# Substitutions in a nanobody designed against a Methylophilus BLUF domain protein

The starting design was a 116-residue nanobody (VHH) that sat against a BLUF domain-containing protein from Methylophilus, using its three CDR loops and part of its framework. All structures and binding effects described here were inferred by computation, not observed.

Target sequence: MKFVLYTSVLNQEHYDVMAVPAIVRTARTENSIHGITGVLLFDGLNFTQYFEGQEEAVDVLWHNIQRDKRHKNIIVVLTGHQEGRLYDDWGMGYIDISDNEIDIESCISAADFSVDIFKQTISRLDVE

Starting nanobody sequence: QVQLQESGGGLVQAGGSLRLSCVASGRTFPSAQMVWFRQAPGKERKFVAAIHLGKTMYAESVKGRFTISRDNAKNTVHLQMNSLKPEDTAVYYCHSMNLRTFPHYWGKGTQVTVSS

Backbone model:
């Protein structure tokens, strides 16, 4: 499987009230159909997304994410290939991390950060 | 249900200041995202500023001049508008959304008119 973990910031120049709900709905529906699994986190300003799947599907999605004007300042945290999936059977989970005690920025900046550490860190949160 | 009521609009000369307030009533959410939008005559509603749990975002056109703040005890969000320009003339709307499941609400708006 190929995977991408990235962060980005909501783009205020293309802001509309339904942008975030629309992004979440599309990720849940369209990415599930294309065999993409993962999780999208939002704290009111910052997106953090992990997604995984067949290389061609991941590459198409990643290209579209980079062209999406609803966010900016896209930073790849980790990308690569791994055996199997971290997220079985589901499309895209969504987590509102605004109320959570997790500091995602500190987590992804740690020298020993990995995709497995990322999953362990967010495993205690309620996925919608 | 949540109801939002804006206040503090009016007529001000360019370079002046206004402070808008948005009071939420009903089943309010302390963690709701609160956003100010504005709509100039004949134009679409545009983002001004947002606040969510202390994190703030501003439209580039207002950054450095406007400040959004929140008083959870009073269920009130404020927009401090300094160094006002004629292009800031618009109806200003307050919007609230819970980011978990996305119920959302609009206020009725308050007029801001900046004269040259």
């Amino acid at each position: 499987m190929k995977f991408v973990l990235y962060t980005s910031v909501l783009n205020q120049e293309h802001y509309d009230v339904m942008a975030v709900p629309a992004i979440v709905r599309t990720a849940r529906t369209e990415n599930s159909i294309h065999g993409i699994t993962g999780v999208l986190l939002f704290d009111g300003l910052n997106f953090t997304q992990y997604f995984e799947g067949q290389e061609e599907a991941v590459d198409v999605l990643w290209h579209n994410i980079q062209r999406d004007k609803r966010h900016k300042n896209i930073i790849v945290v980790l990308t690569g290939h791994q055996e199997g999936r971290l997220y079985d059977d589901w499309g895209m989970g969504y987590i509102d991390i605004s109320d959570n005690e997790i500091d995602i920025e500190s987590c992804i900046s740690a020298a020993d950060f990995s995709v497995d550490i990322f999953k362990q860190t967010i495993s205690r949160l309620d996925v919608e | 249900q949540v109801q939002l009521q804006e206040s503090g609009g009016g007529l001000v000369q360019a370079g002046g200041s206004l402070r808008l307030s948005c009071v939420a009533s009903g089943r309010t959410f302390p963690s709701a995202q609160m956003v100010w939008f504005r709509q100039a005559p004949g134009k679409e509603r545009k983002f001004v500023a947002a606040i969510h749990l202390g994190k703030t975002m501003y439209a580039e056109s207002v950054k450095g001049r406007f400040t959004i703040s929140r008083d959870n005890a009073k269920n009130t969000v404020h927009l401090q508008m300094n160094s006002l320009k004629p292009e800031d003339t618009a109806v200003y709307y307050c919007h609230s959304m819970n980011l978990r499941t996305f119920p959302h609400y609009w206020g009725k708006g308050t007029q801001v008119t900046v004269s040259s």

Numbering runs sequentially along each chain and follows no antibody scheme.

In CDR3, binder F102 lay on target V20, P21, V24 and Y94, binder L99 packed against target F42, and binder R100 formed salt bridges with target D126 and E128. In CDR2, binder K55 paired with target D43, while binder M57 rested on target L10, Q12 and L45. Framework residues F37, F47 and W106 covered the target loop around Y15 and V17, and Q33 of CDR1 hydrogen-bonded to target Y15.

Each new design was made from, and compared with, the best one so far, called the working design.

## H52K/M57E/L99F

Carrying H52K/M57E/L99F, the binder was predicted to be severely impaired in binding, and no reliable pose emerged. Binder H52 had hydrogen-bonded to target S98, and M57 and L99 had made hydrophobic contacts. Placing a charged glutamate against target L10 and L45 was plausibly costly, although that substitution was not isolated.

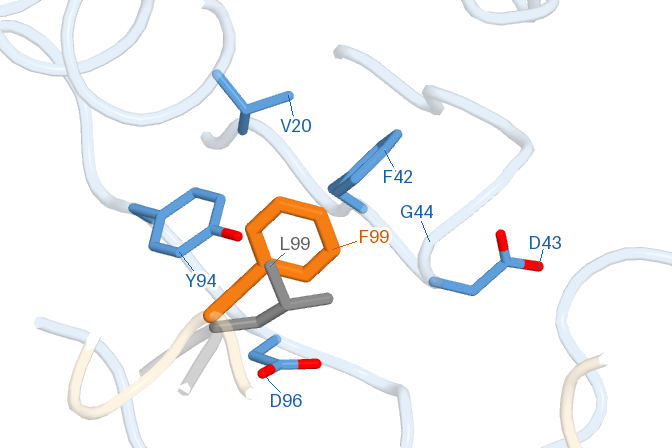
L99F near target V20, F42 and Y94, with the old side chain in gray, the new one in orange and target residues in blue. Only one of the repeated predictions is pictured each time, with dashes for its possible hydrogen bonds; the discussion ignores those that don't recur across predictions.

## F29D

With F29D present, the binder's hold on the target was expected to stay about the same. Neither phenylalanine nor aspartate at this CDR1 position made steady contact with the target. Elsewhere, binder R100 lost its salt bridge to target D126. The substitution was not kept.

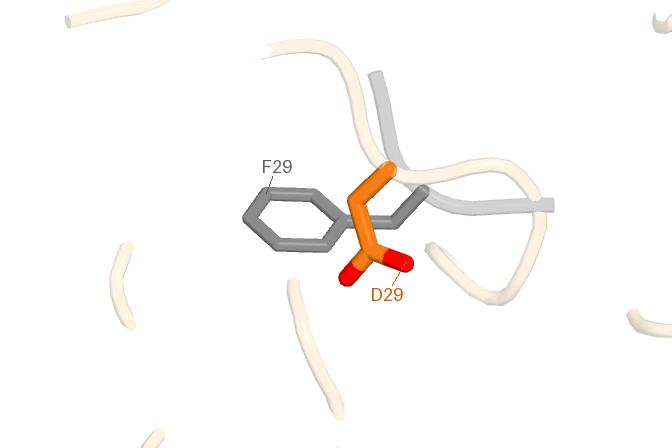
F29D, with no target residue close enough to be drawn.

## T56V/Y58E/L99F

T56V/Y58E/L99F seemed to leave predicted affinity intact. Binder position 56 stayed off the interface, and position 58 lost a faint contact with target Q12. The larger F99 kept the backbone hydrogen bond to target Y94 and reached target V20 and G44 as well as F42. Binder R100 gained a backbone hydrogen bond to target D96, but the H52 hydrogen bond and K55 salt bridge disappeared. Gains and losses may have cancelled, and the starting design was retained.

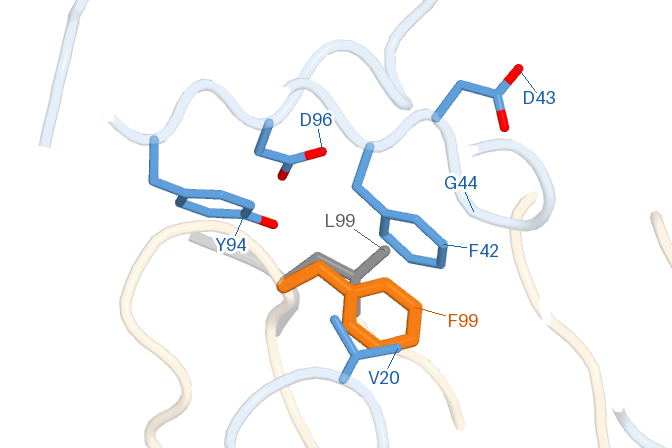
L99F among target V20, F42, G44 and Y94.

## L53V/M57L/L99W

Versus the working design, L53V/M57L/L99W was predicted to bind worse, and its placement was uncertain. Binder L53 had lain against target S98 and D99. All three positions stayed hydrophobic, so shape was the likelier problem: valine is shorter, leucine is less flexible than methionine, and tryptophan may have crowded target F42.

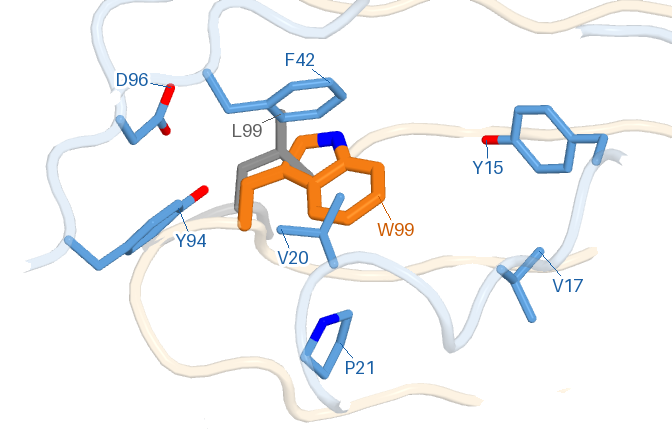
L99W near target V20, P21, F42 and Y94.

## Q33R

Carrying Q33R alone, the binder was greatly impaired in predicted binding and had no dependable pose. Binder Q33 had hydrogen-bonded to target Y15. The longer, charged arginine probably fitted poorly into the largely nonpolar space by target Y15, V17 and F42.

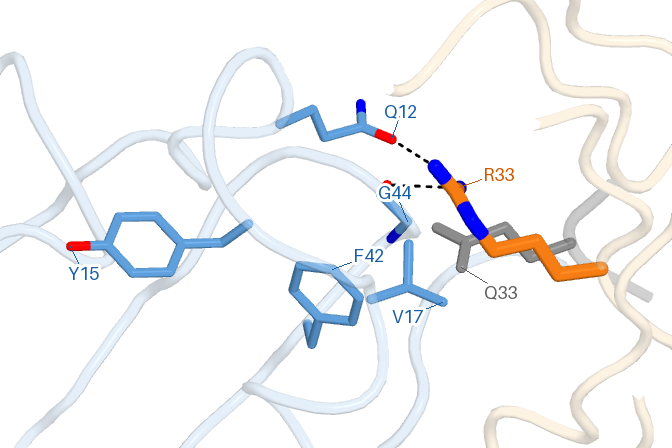
Q33R beside target Y15, V17, F42 and G44.

## T56I/M57W/L99E

With T56I/M57W/L99E, the modelled hold loosened sharply, leaving no credible pose. Binder T56 had made no steady contact, which made the other positions likelier causes. Tryptophan may have been too bulky for the site of M57 on target L10 and L45, while glutamate put a charge where L99 had met the ring of target F42.

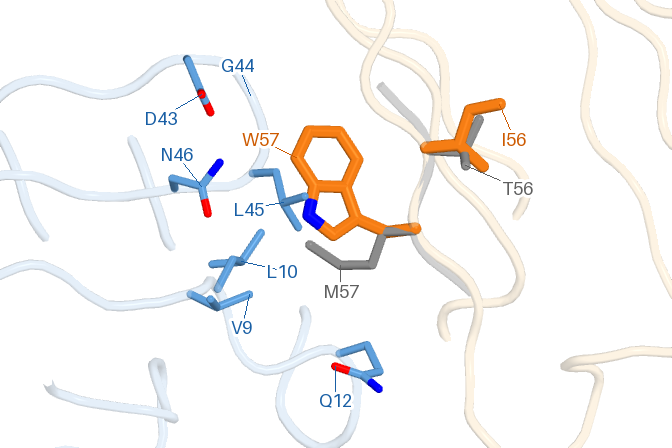
M57W and T56I overlaid on the earlier pose, near target L10, Q12 and L45.

## H52R/G54D/N98D

H52R/G54D/N98D seemed to enhance predicted affinity and became the working design. Binder H52 had contacted target G44 and S98, whereas R52 formed a salt bridge with target D96 and hydrogen-bonded to the backbone of target D43. Arginine's long, positive side chain suited this acidic patch and was the likeliest contributor, though it was not tested alone. Neither new aspartate made steady contact. Binder R100 moved against target D96, giving up its salt bridge to target D126 and its packing against E128.

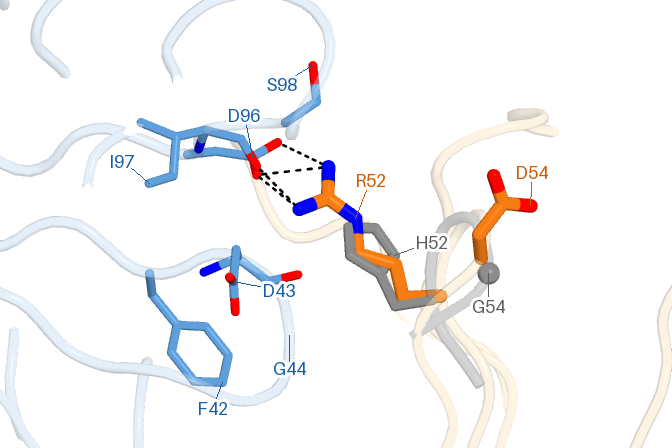
H52R and G54D near target D43, G44, D96 and S98.

## F29D on the H52R/G54D/N98D background

Versus the new working design, F29D was predicted to bind better, and it was carried forward. Position 29 again made no steady contact. Binder K55 gained packing against target L45, and binder E60 made a backbone hydrogen bond to target E13. However, binder V35 eased away from target Y15, and binder D54 approached the like-charged target D99. The contacts did not clearly explain the gain, but the earlier neutral result suggested an indirect effect that depended on the background.

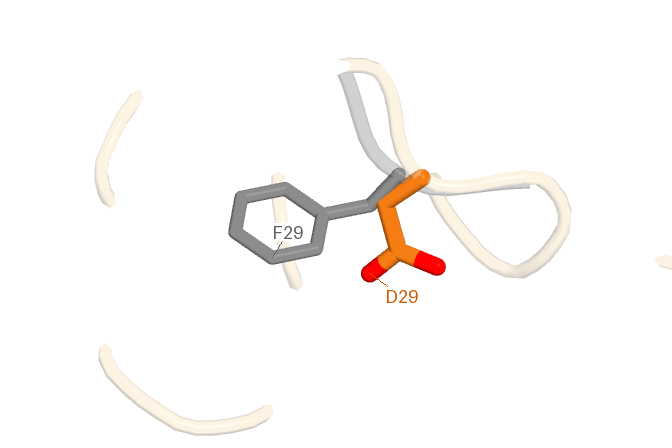
F29D, shown without target residues because none lies near enough.

## Y58W/R100W/F102Y

Carrying Y58W/R100W/F102Y, the binder was computed to bind far more weakly and could not be placed reliably. Binder Y58 and R100 had only grazed the target in the working design, whereas F102 had been seated on target V20, P21, V24 and Y94. An added hydroxyl may have suited that nonpolar patch poorly, though either bulky tryptophan could also have been responsible.

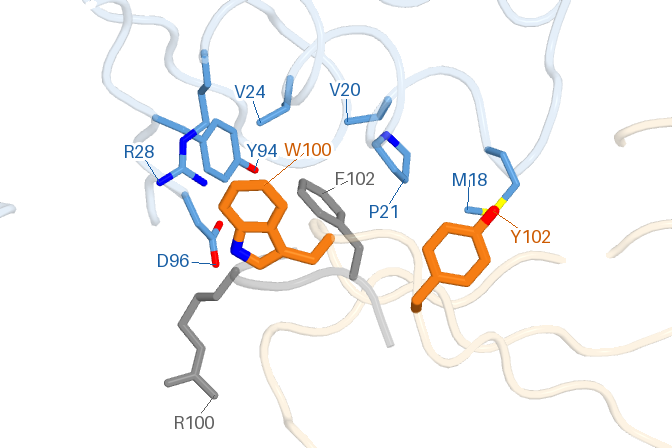
R100W and F102Y overlaid on the earlier pose, near target V20, P21, V24, Y94 and D96.

## D54S/L99F/F102L

With D54S/L99F/F102L present, the predicted hold loosened greatly, and no clear pose remained. Serine removed the binder's negative charge near target D99, which should have been harmless, and F99 had been tolerated in an earlier background. Suspicion therefore fell on F102L, which replaced a broad ring on the target's hydrophobic patch with a smaller side chain.

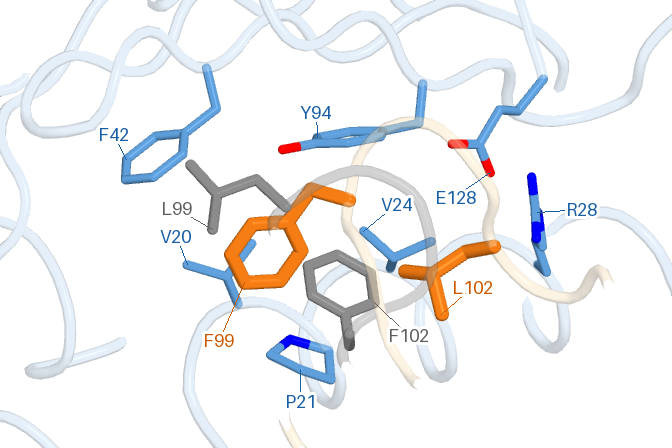
L99F and F102L near target V20, P21, V24, F42 and Y94.

## Q33R/D54G/Y58P

Q33R/D54G/Y58P seemed to diminish predicted affinity greatly, and the pose shifted. Binder Q33 had hydrogen-bonded to target Y15 and the backbone of G44, but R33 only brushed target L10 and G44. Neither G54 nor P58 made steady contact. Binder F47, K55 and M57 lost their packing against target Y15, D43 and L10, respectively. The result agreed with that for Q33R alone, although proline may also have distorted CDR2.

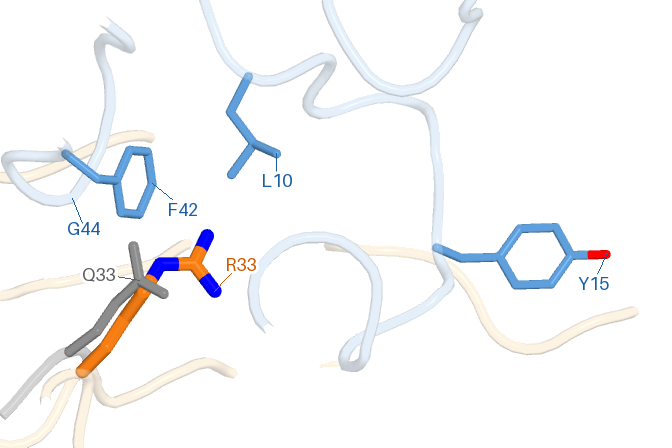
Q33R near target L10, Y15, F42 and G44.

## Q33G/V35K/D54Y

Versus the working design, Q33G/V35K/D54Y was expected to bind far worse, with no trustworthy pose. Glycine removed the side chain that had hydrogen-bonded to target Y15, and tyrosine added bulk near target D99. Binder V35 had lightly touched target Y15, so lysine there may have buried an unpaired charge. The individual effects could not be separated.

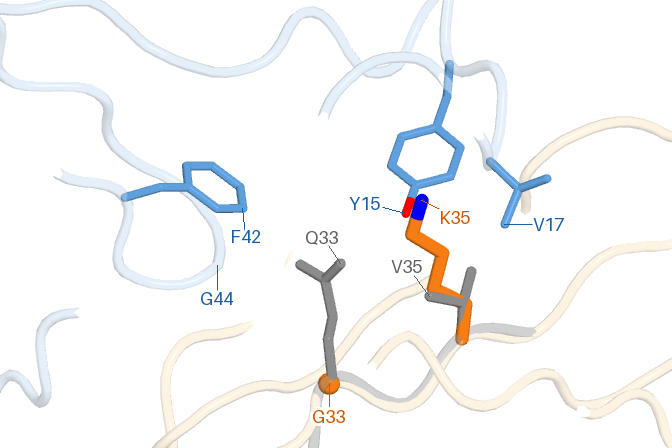
V35K and Q33G overlaid on the earlier pose, beside target Y15, V17 and F42.

## Q33I/R52N/M97W

Carrying Q33I/R52N/M97W, the binder was heavily impaired in modelled binding and lacked a settled pose. Asparagine could not reproduce the salt bridge from binder R52 to target D96, and isoleucine lacked the hydrogen-bonding amide of Q33. Tryptophan may also have overfilled the space that binder M97 had occupied against target V17 and P21.

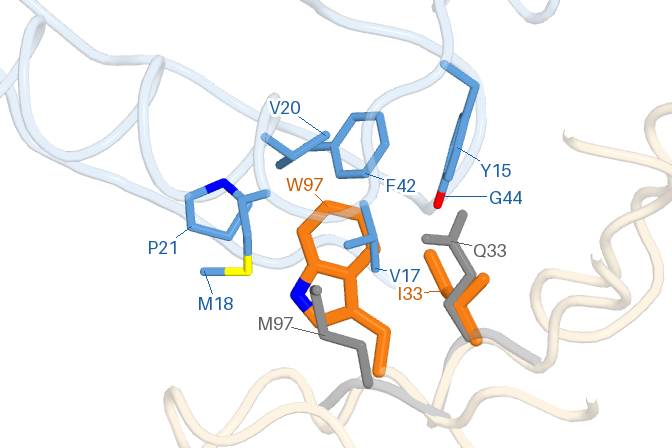
M97W and Q33I overlaid on the earlier pose, near target Y15, V17, P21 and F42.

## P30S/S31T/Q33L

With P30S/S31T/Q33L present, the binder's hold was predicted to tighten, and this became the working design. Binder position 30 stayed off the interface, while T31 packed against target S98, a contact serine had not made. Binder L33 only skimmed target Y15 and G44, so the glutamine's hydrogen bonds were evidently dispensable here. Binder D54 no longer sat close to target D99, and binder M57 lost a contact with target Y15. New packing and reduced repulsion may both have helped, but no single substitution could be credited.

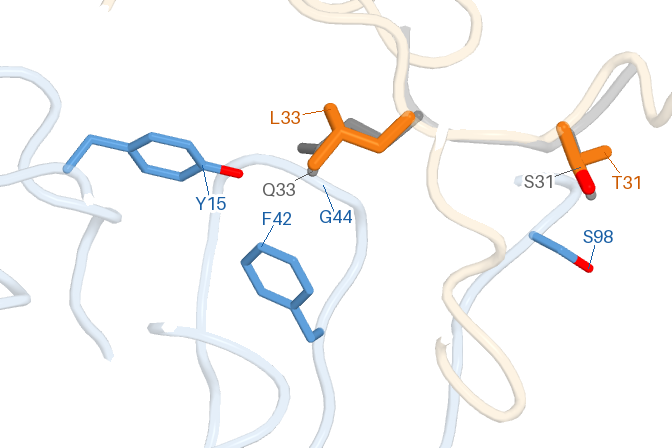
Q33L and S31T near target Y15, F42, G44 and S98.

## V35F/R52K/L53V

V35F/R52K/L53V seemed to diminish computed affinity sharply, and no reliable pose was found. Binder R52 had paired with target D96 while hydrogen-bonding to the backbones of target D43 and I97. Lysine kept the charge but lacked the branched guanidinium group suited to such a network. Phenylalanine at binder position 35 may also have crowded target Y15, and V53 had less reach toward target S98.

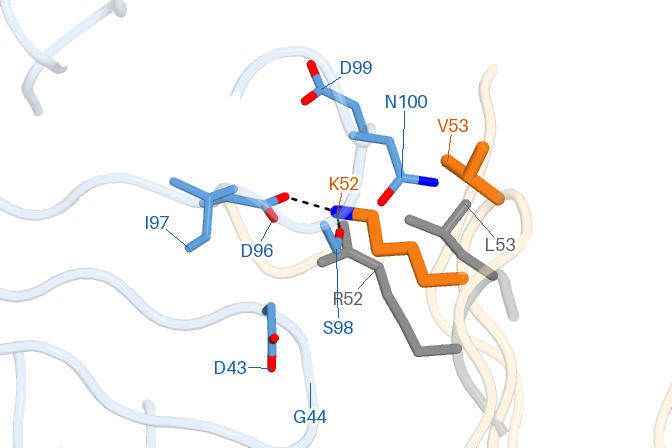
R52K and L53V near target D43, D96, I97 and S98.

## M97L/R100L/F102D

Versus the working design, M97L/R100L/F102D was predicted to bind far worse, without a convincing pose. Binder R100 had regained its salt bridges to target D126 and E128, which leucine could not form. Aspartate put a charge where binder F102 had covered the hydrophobic patch. Either seemed more damaging than the mild change at binder M97, which had rested on target P21.

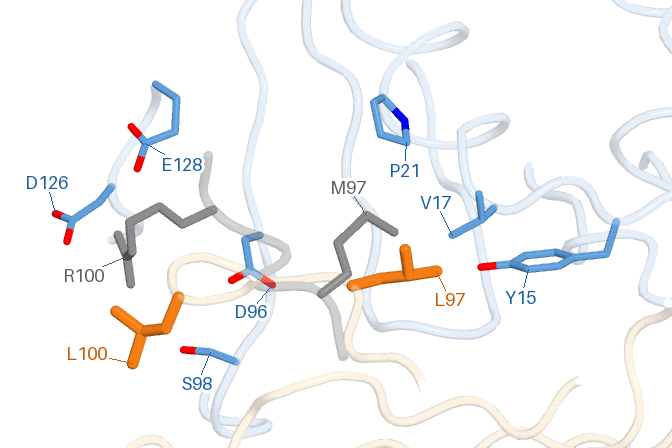
M97L and R100L overlaid on the earlier pose, near target V17, P21, D126 and E128.

## V35F/R52L/R100Y

Carrying V35F/R52L/R100Y, the binder was expected to be much weaker in binding, and its position was unresolved. The design removed the arginines that had paired with target D96, D126 and E128, probably leaving that acidic surface poorly complemented. It also repeated the bulky phenylalanine beside target Y15.

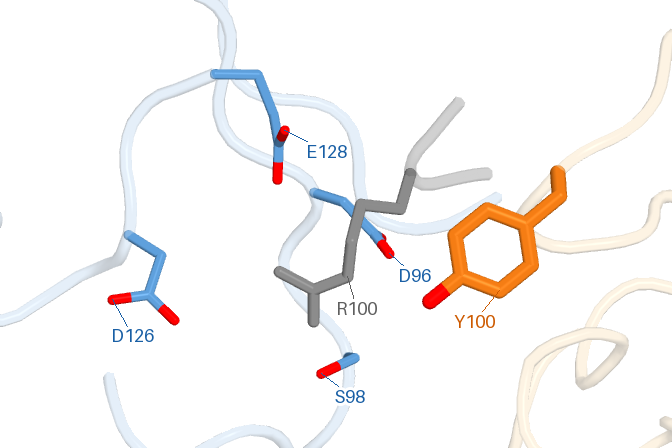
R100Y overlaid on the earlier pose, near target D96, D126 and E128.

## L33W/L53V/L99V

With L33W/L53V/L99V, the modelled hold loosened greatly, and no dependable pose was obtained. Tryptophan may have been too large beside target Y15 and G44, while the valines shortened side chains that had reached target S98 and F42. Every design containing L53V lost predicted affinity, but it was never tested alone.

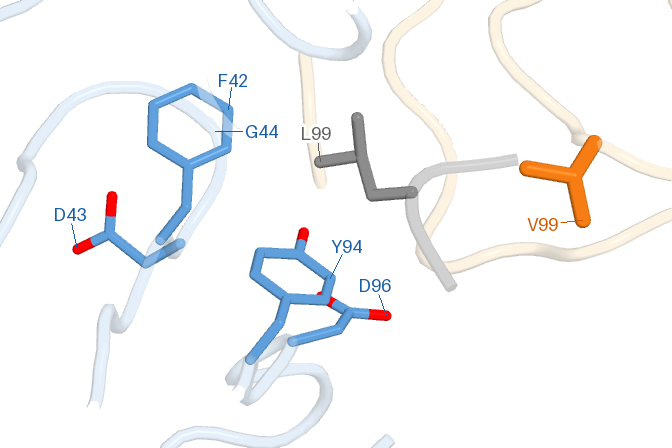
L99V overlaid on the earlier pose, near target F42, G44 and Y94.

## Final design

The best design carried F29D/P30S/S31T/Q33L/H52R/G54D/N98D. It was predicted to bind far better than the starting design, and its interface was modelled with confidence.

Final nanobody sequence: QVQLQESGGGLVQAGGSLRLSCVASGRTDSTALMVWFRQAPGKERKFVAAIRLDKTMYAESVKGRFTISRDNAKNTVHLQMNSLKPEDTAVYYCHSMDLRTFPHYWGKGTQVTVSS

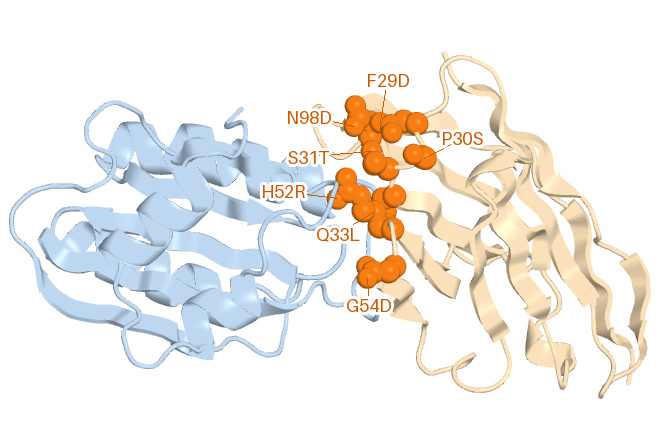
The final complex, with the target in pale blue, the binder in pale orange and side chains that differ from the start as orange spheres.

## What the predictions favored

The predictions favored hydrophobic side chains on the target's nonpolar surface. Binder F102 covered target V20, P21, V24 and Y94, and binder L99 met target F42, where phenylalanine was also tolerated once. Binder M57 lay on target L10 and L45, binder M97 on target P21, and framework F37, F47 and W106 on the loop bearing target Y15 and V17.

Facing the target's acidic residues, they favored long, positive side chains: binder R52 for target D96 and nearby backbone, binder K55 for target D43, and binder R100 for target D126 and E128. In CDR1, the best design paired T31 against target S98 with a moderately sized, neutral residue at position 33. Aspartate at binder position 29 helped in only one background.

Arginine at binder position 33 was the clearest choice to avoid. Designs that replaced R52, M57 or F102, enlarged V35, shortened L53 or put charge on hydrophobic contacts also lost predicted affinity. Those substitutions always came in groups, so their individual costs remained inferences.